A nanobody against a bacterial rubredoxin-like domain

Our starting design was a 126-residue nanobody, modelled with all three CDR loops and a little of its framework against a bacterial rubredoxin-like domain-containing protein.

The target sequence: MWYCRVCGLEYDYSPWGGDERTPDHSICECCGIEFGYEDHTISSTRNYRQQWLSAGSKWFDPKRRPNNWDVSSQLGQVPISYR

The starting nanobody: QVQLQESGGGLVQAGGSLRLSCAASGSTDSIYRRGWYRQAPGKEREFVAGIRFNGITLYADSVKGRFTISRDNAKNTVYLQMNSLKPEDTAVYYCAVRDLRLPPNRGPGNGGMNYWGQGTQVTVSS

Predicted structure:
């Protein structure tokens, strides 16, 4: 399983490819980042996360939001180096 | 079909300023983000600054605090204000845009961008 570097949303494919260096530039349905753009560096990833959290951690695609969703639990899935 | 025309490049002394412009024409209603990239001789093209349709900006660490991206929607133009220029800022600067309805242009130095300008030279002398 793979995880969004910003919000920790779980994916059954890697948005950054098998080598973690070939982003697909799709949009994370939760935090709304473009894979390969805002999440390209640790500093830009953290900056976007802070802005997203400060704005209320809204889902980019609200129809995809699970029932009983908990932002704190999902953030626990963010890869350690991007926290 | 988007055409991009850069202007504003030139020769400037270290510590100086330049303002680049990028006018867009064609089918521009669906542009998701616009940005500036640069390529110095013998180096890969690198991201400089970008702006989303909703105004959110992103900067490369090497230019934060010195460069500012902005836009004028009425003129369909984005700008790059470059202050406190250094010799290492010397490069060809390219304007580029991303339209989410199109496949991303994946590959080194392309940043997923769909359309590119021809580039404008910026030379910073010491």
């Amino acid at each position: 399983m793979w995880y969004c570097r910003v919000c920790g949303l779980e994916y059954d494919y890697s948005p950054w490819g098998g080598d973690e260096r070939t982003p697909d530039h799709s949009i994370c349905e939760c935090c709304g980042i473009e894979f390969g753009y805002e999440d390209h560096t640790i500093s830009s990833t953290r900056n976007y996360r802070q802005q997203w959290l400060s704005a209320g951690s809204k889902w980019f695609d609200p129809k995809r939001r699970p029932n009983n969703w908990d932002v704190s639990s999902q953030l626990g899935q963010v890869p350690i180096s991007y926290r | 079909q988007v055409q991009l025309q850069e202007s504003g490049g030139g020769l400037v002394q270290a510590g100086g300023s330049l303002r680049l412009s990028c006018a867009a024409s064609g089918s521009t209603d669906s542009i998701y983000r616009r940005g500036w990239y640069r390529q110095a001789p013998g180096k890969e093209r690198e991201f400089v600054a970008g702006i989303r349709f909703n105004g959110i900006t992103l900067y490369a660490d090497s230019v934060k605090g010195r460069f500012t991206i902005s836009r004028d929607n009425a003129k369909n133009t984005v700008y790059l204000q470059m202050n406190s220029l250094k010799p290492e800022d010397t490069a060809v600067y390219y304007c580029a845009v991303r339209d989410l309805r199109l496949p991303p242009n994946r590959g080194p130095g392309n940043g997923g961008m769909n359309y590119w300008g021809q580039g404008t030279q910026v030379t910073v002398s010491s």

In CDR1, Tyr32 rested on the target's Ile27, while Arg33 formed a salt bridge with its Glu34 and leaned on its Tyr37. In CDR2, Arg52 paired with the target's Glu38. From CDR3, Arg98 also reached Glu34, and Leu100, Pro104 and Arg106 lay along the target between Thr22 and Ile27. Numbering runs sequentially along each chain, with no antibody scheme.

Every structure and outcome here was computed, not measured, with changes in binding reflecting how a prediction rated each variant's interface. Each round made replacements in the nanobody's best version so far, the current lead.

1. We begin with R33V, P104K and R106L. Arg33 had held the target's Glu34 and Tyr37, Pro104 had rested on His25, and Arg106 had hydrogen-bonded to the backbone of Thr22 and Pro23. In this variant, predicted recognition of the target was far poorer. No reliable pose emerged. Losing a salt bridge while disturbing CDR3 may have been too much, though the three effects could not be separated.

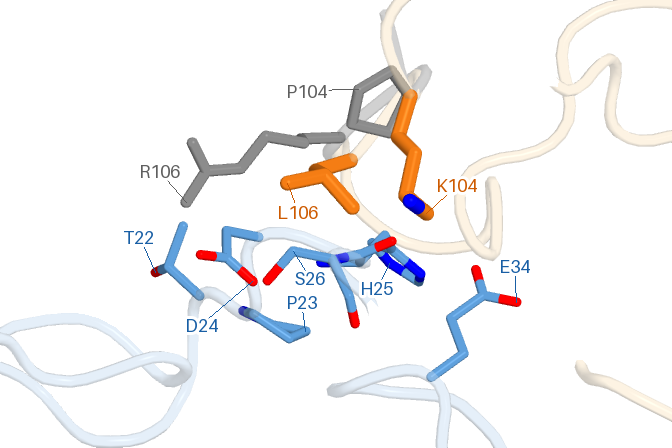
P104K and R106L laid onto the earlier pose near target Thr22 to Ser26 and Glu34, with old side chains gray, new ones orange and target residues blue. Dashes in these pictures mark polar contacts in a single prediction; the description keeps to bonds found in a majority of the models.

2. Y32S came next, shrinking the side chain that covered the target's Ile27. Predicted affinity stood below that of the current lead. Serine only grazed Glu34, and although the binder's Phe53 and Ile56 found the target's Phe60 and Tyr48, Arg106 lost its bond to Thr22. Serine was probably too small to shield a hydrophobic residue like Ile27.

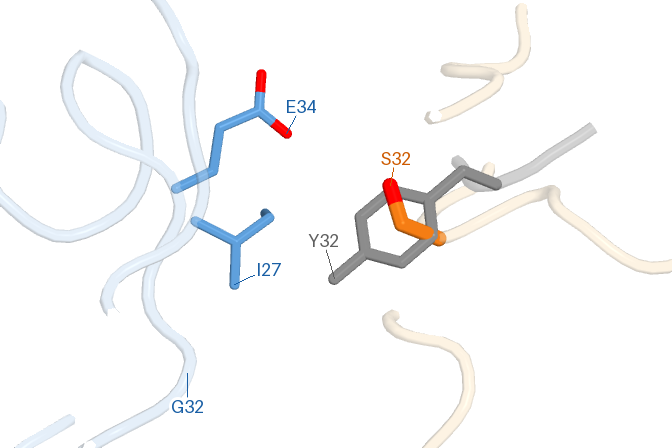
Y32S beside target Ile27, Gly32 and Glu34.

3. This round combined L100E, P104T and R106H, at CDR3 positions that had touched the target's Ile27, His25 and Thr22 to Asp24, respectively. Computationally, this binder compared very unfavorably with the current lead. It could not be placed with confidence. A carboxylate beside Ile27 would plausibly be costly, as might losing proline's rigidity, but neither was tested alone.

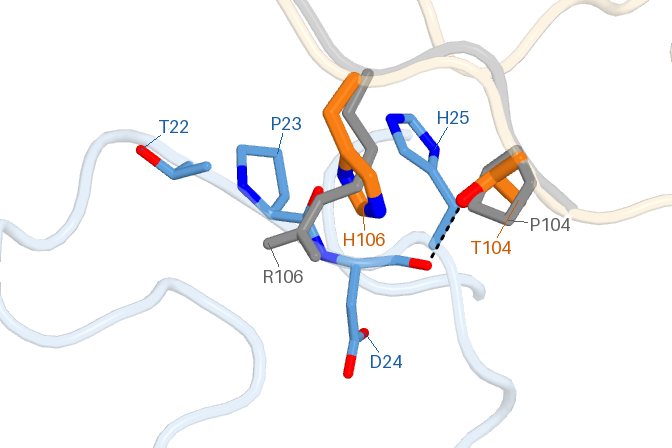
R106H and P104T beside target Thr22, Pro23, Asp24 and His25.

4. In CDR2, the replacements were R52N and L58Y. Arg52 had bonded to the target's Glu38 and Gly32 backbone, and Leu58 had lain against Tyr37. By the calculation, the pair appeared to compromise binding severely. The pose was uncertain, leaving no contacts to interpret; in this background, perhaps nothing made up for the missing salt bridge.

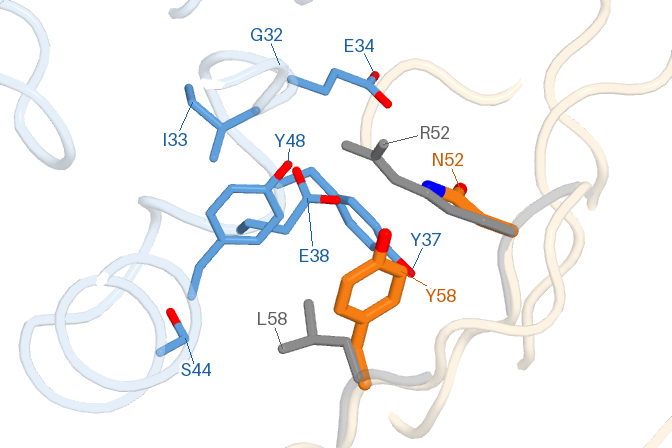
R52N and L58Y laid onto the earlier pose near target Gly32, Tyr37 and Glu38.

5. R33L was paired with G111Q. Arg33 had engaged the target's Glu34 and Tyr37, whereas Gly111 had only brushed His25 and Glu34. With both applied, predicted binding went down sharply, and no trustworthy pose was found. Leucine cannot supply a countercharge to glutamate, which is a likely explanation, although glutamine might also have crowded the space glycine left open.

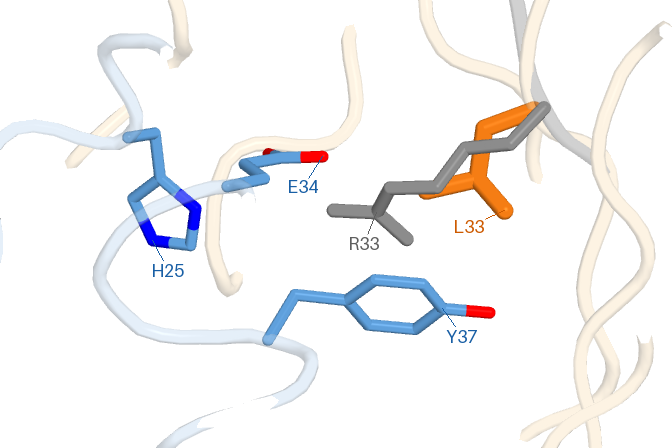
R33L laid onto the earlier pose near target His25, Glu34 and Tyr37.

6. Next were R52S, R106K and G111R. The old arginines had held the target's Glu38 and Gly32, and its Thr22 to Asp24, while the glycine sat at the margin. In this variant, modelled recognition was poorer. Ser52 hydrogen-bonded to Glu38, and the binder's Arg33 gained a salt bridge there, but Lys106 and Arg111 scarcely reached the target. The lost backbone bonds may have outweighed those gains.

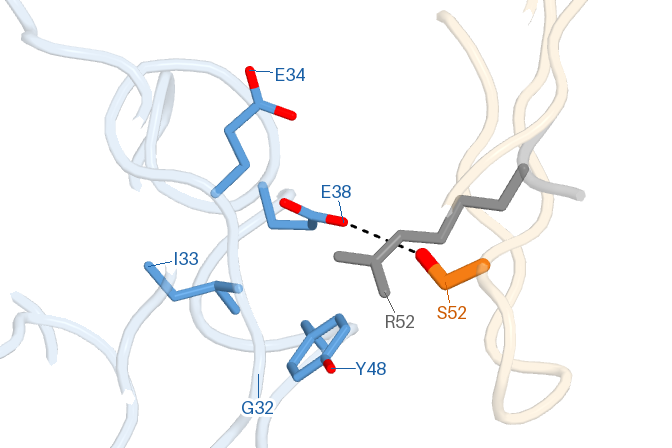
R52S beside target Gly32, Glu34, Glu38 and Tyr48.

7. R34M replaced a CDR1 arginine that had no lasting contact with the target. Predicted affinity stood above that of the current lead, and the variant took its place. Methionine made no steady contact either, so the interface did not explain the gain. An indirect effect on how the neighboring loops were supported is one possibility.

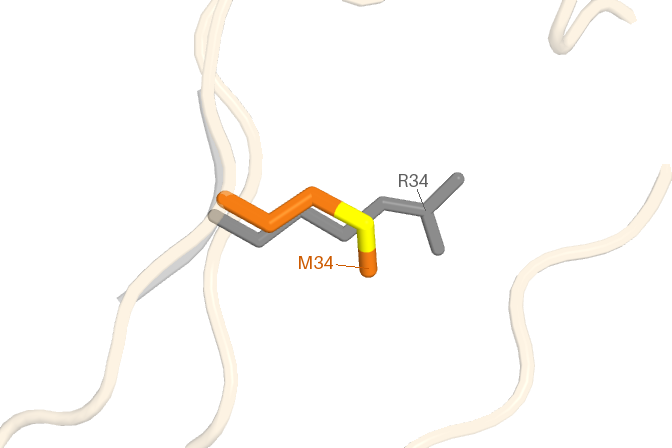
R34M, with no target residue near enough to be drawn.

8. With Met34 in place, R52N and L58Y returned alongside R106L. Arg52 had held the target's Gly32 and Glu38, Leu58 its Tyr37 and Glu38, and Arg106 its Thr22 to Asp24. Computationally, this binder compared favorably with the current lead, and all three replacements were kept. The pose shifted: Asn52 and Tyr58 hydrogen-bonded to Glu38, and Leu106 settled on His25. The binder's Tyr32 gained bonds to the backbone of Gly32 and Glu34, while its Phe47 left Tyr37. Neutral donors apparently suited Glu38 in this arrangement. Since the same CDR2 pair had fared badly in round 4, it seemed to depend on Met34, Leu106 or both.

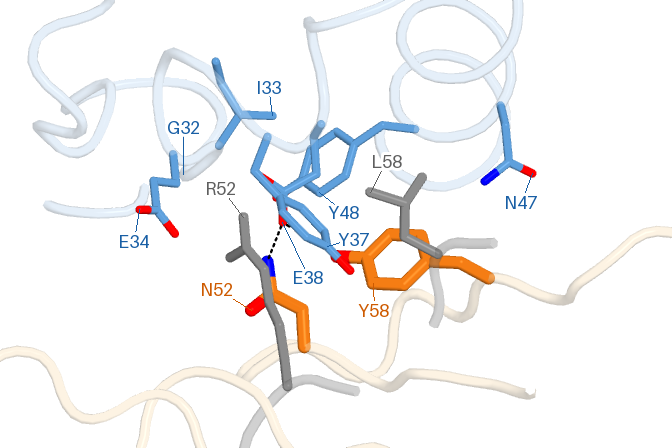
R52N and L58Y beside target Gly32, Tyr37, Glu38 and Tyr48.

9. T57V and L100I followed, both preserving side-chain size. Thr57 had bonded through its backbone to Asn47 and Gln51 in a helical part of the target, and Leu100 had covered Ile27. In the model, the pair appeared to weaken binding. Ile100 still met Ile27, but Val57 kept only the Gln51 bond. Threonine's hydroxyl may have helped position that backbone, though isoleucine's different branching could also have mattered.

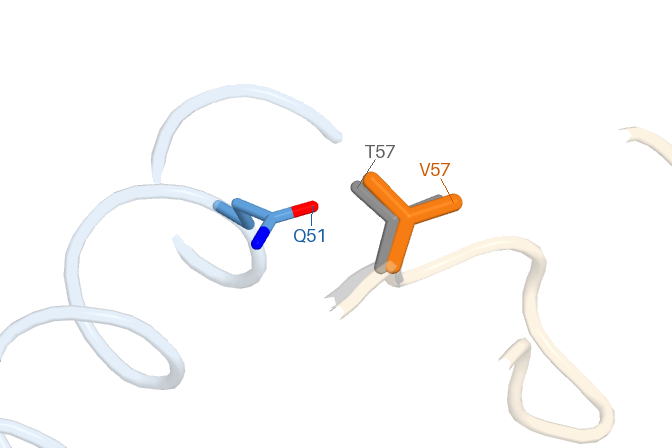
T57V beside target Gln51.

10. R98Y changed just the CDR3 arginine that formed a salt bridge with the target's Glu34. Once it was applied, predicted binding dropped steeply, and the complex had no dependable pose. Because this replacement stood alone, the loss belonged to position 98. Glu34 probably needed a positive partner there, and a rigid, neutral ring was no substitute.

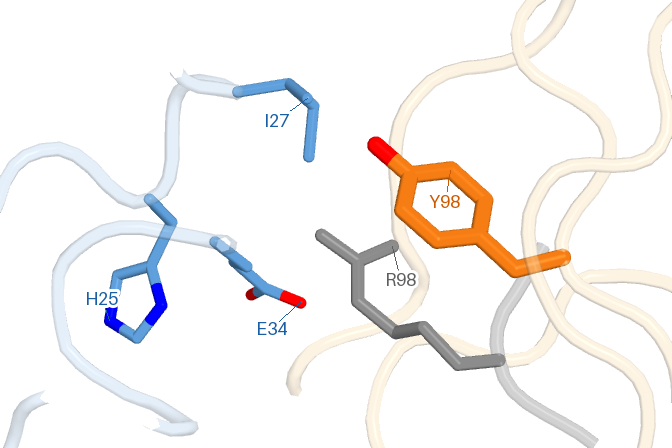
R98Y beside target His25, Ile27 and Glu34.

11. The next set was N52I, T57I and L100S. Asn52 had bonded to the target's Glu38, Thr57 to Asn47 and Gln51, and Leu100 had rested on Ile27. Predicted recognition in this variant was much poorer, with no settled pose. The set offered a greasy side chain to a carboxylate and a small polar one to a hydrophobic patch; either mismatch could have contributed.

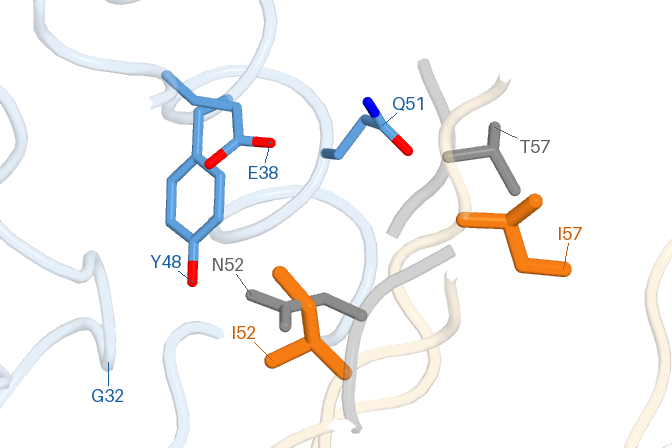
N52I and T57I beside target Gly32, Glu38, Tyr48 and Gln51.

12. Back in CDR1 came Y32H and R33W. Tyr32 had packed against the target's Ile27 and Glu34 and bonded to its backbone, while Arg33 now bridged both Glu34 and Glu38 and touched Tyr37. Expected affinity stood far below that of the current lead. No convincing pose was obtained. Histidine lacks tyrosine's reach and tryptophan lacks arginine's charge, so both may have played a part.

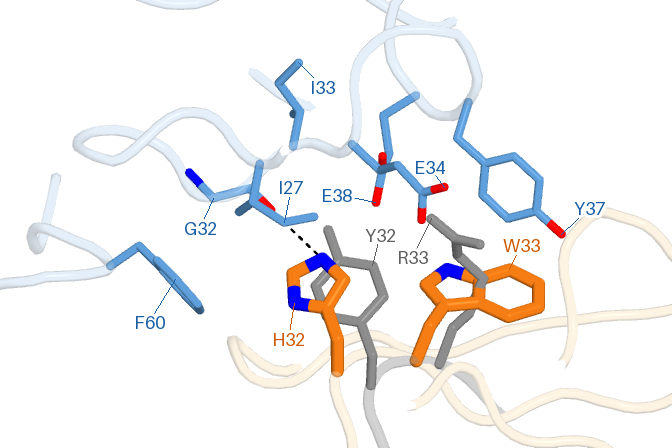
Y32H and R33W beside target Ile27, Gly32, Glu34, Tyr37 and Glu38.

13. Y58L restored the original leucine and was joined by L106P. Tyr58 had packed and hydrogen-bonded against the target's Glu38, and Leu106 had lain on His25. Computationally, this binder bound much less favorably than the current lead. Leu58 rested on Tyr37 and Ser44 instead, and Pro106 had no consistent contact. Giving up both the Glu38 bond and the His25 packing probably explained the loss.

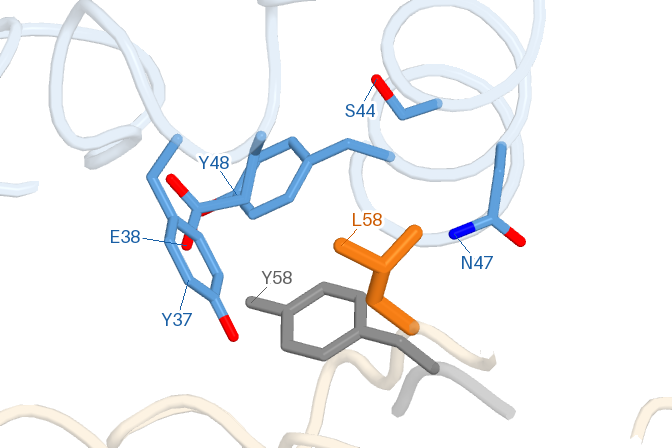
Y58L beside target Tyr37, Glu38 and Ser44.

14. G111D and M113Y altered the far end of CDR3, where Gly111 had skimmed the target's Tyr37 and Met113 had made no regular contact. By the prediction, the pair appeared to boost binding, and it became part of the current lead. Asp111 remained marginal, but Tyr113 hydrogen-bonded to Tyr37. That added bond was the likeliest reason, although a contribution from aspartate could not be excluded.

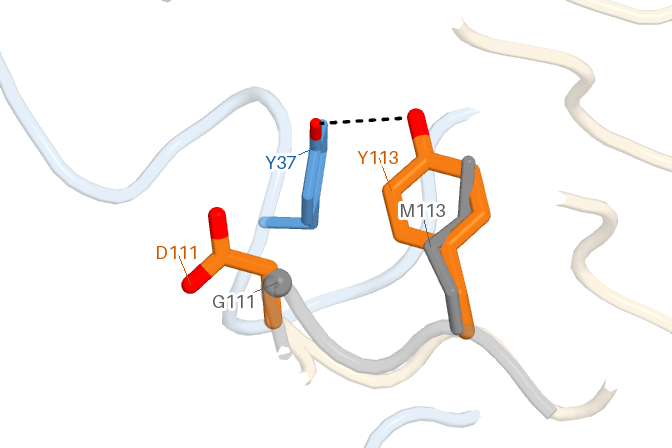
G111D and M113Y beside target Tyr37.

15. Then came N52D, Y58R and D111Y. Asn52 and Tyr58 had both bonded to the target's Glu38, and Asp111 had just reached Tyr37. With these applied, computed binding fell heavily. Arg58 formed a salt bridge with Glu38, but the binder's Arg33 lost its own; Asp52 only brushed Tyr48, and Tyr111 found no stable partner. Aspartate was plausibly repelled by Glu38, and the new bridge may merely have displaced an existing one.

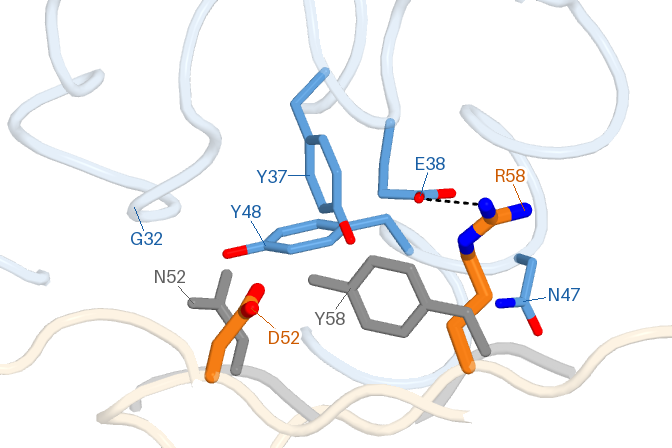
Y58R and N52D beside target Tyr37, Glu38 and Tyr48.

16. R33L, T57E and R98H were tried together. Both arginines had paired with the target's Glu34, Arg33 also with Glu38, and Thr57 had bonded to Asn47 and Gln51. In this variant, predicted recognition was far poorer, and the pose was unresolved. Removing two positive charges and adding a negative one probably suited this acidic surface badly.

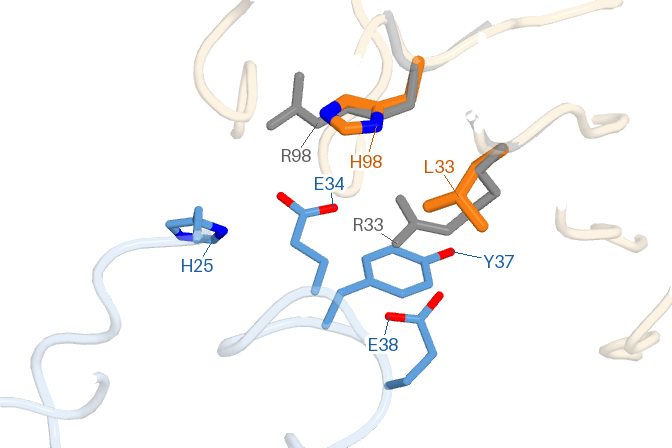
R33L and R98H laid onto the earlier pose near target Glu34, Tyr37 and Glu38.

17. Y32W enlarged the ring that had covered the target's Ile27 and bonded to the backbone of Gly32 and Glu34. Predicted affinity stood far below that of the current lead. Trp32 packed against Ile27 and Phe60 but lacked those bonds. The binder's Phe53 lost Gly32 and Phe60, and Asn52 traded Glu38 for Tyr48. Taken with serine and histidine, this suggested that the site needed tyrosine's particular size and hydroxyl.

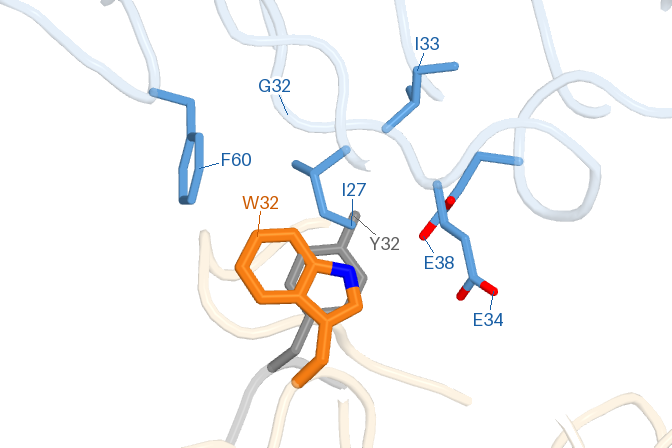
Y32W beside target Ile27, Gly32, Glu34 and Phe60.

The best design overall came from round 14 and carried R34M, R52N, L58Y, R106L, G111D and M113Y. It was predicted to bind far better than the starting design, with a confidently modelled interface.

Its sequence: QVQLQESGGGLVQAGGSLRLSCAASGSTDSIYRMGWYRQAPGKEREFVAGINFNGITYYADSVKGRFTISRDNAKNTVYLQMNSLKPEDTAVYYCAVRDLRLPPNLGPGNDGYNYWGQGTQVTVSS

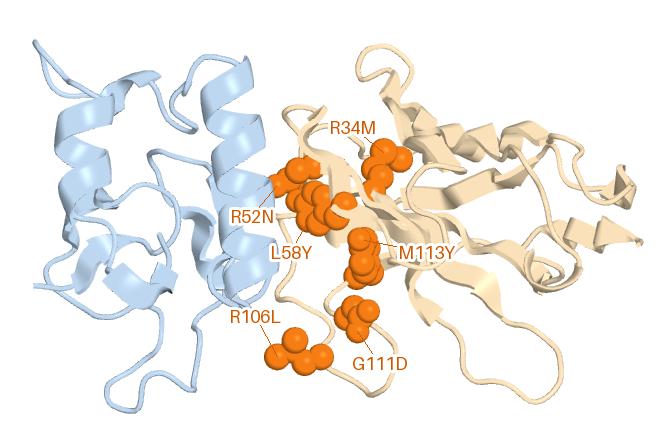
The final complex, with the target pale blue, the binder pale orange and side chains that differ from the start as orange spheres.

So what did this target want? The predictions favored positive charge facing its Glu34 and Glu38, supplied by the binder's Arg33 and Arg98. The evidence was cleanest for Arg98, since Arg33 never changed alone. Around Glu38 they favored neutral hydrogen-bond donors, Asn52 and Tyr58, but only in a background containing Met34 and Leu106. Methionine at 34 helped without any steady contact.

On the target's strands, the favored design placed Tyr32 and Leu100 over Ile27, and Pro104 and Leu106 against His25. Its Tyr113 bonded to the target's Tyr37. From CDR2, Phe53 met the target's Gly32 and Phe60, while Asn54, Ile56 and the Thr57 backbone held the helical patch of Asn47, Tyr48, Gln51 and Trp52; positions 53, 54 and 56 were never varied.

The predictions argued against a smaller or bulkier side chain at binder position 32 and against removing either arginine. More tentatively, because these changes came in groups, they disfavored acidic or greasy residues at 52, polar ones at 100 and losing threonine at 57. Above all, they favored matching charge to the glutamates while keeping the packing and hydrogen bonds around them intact.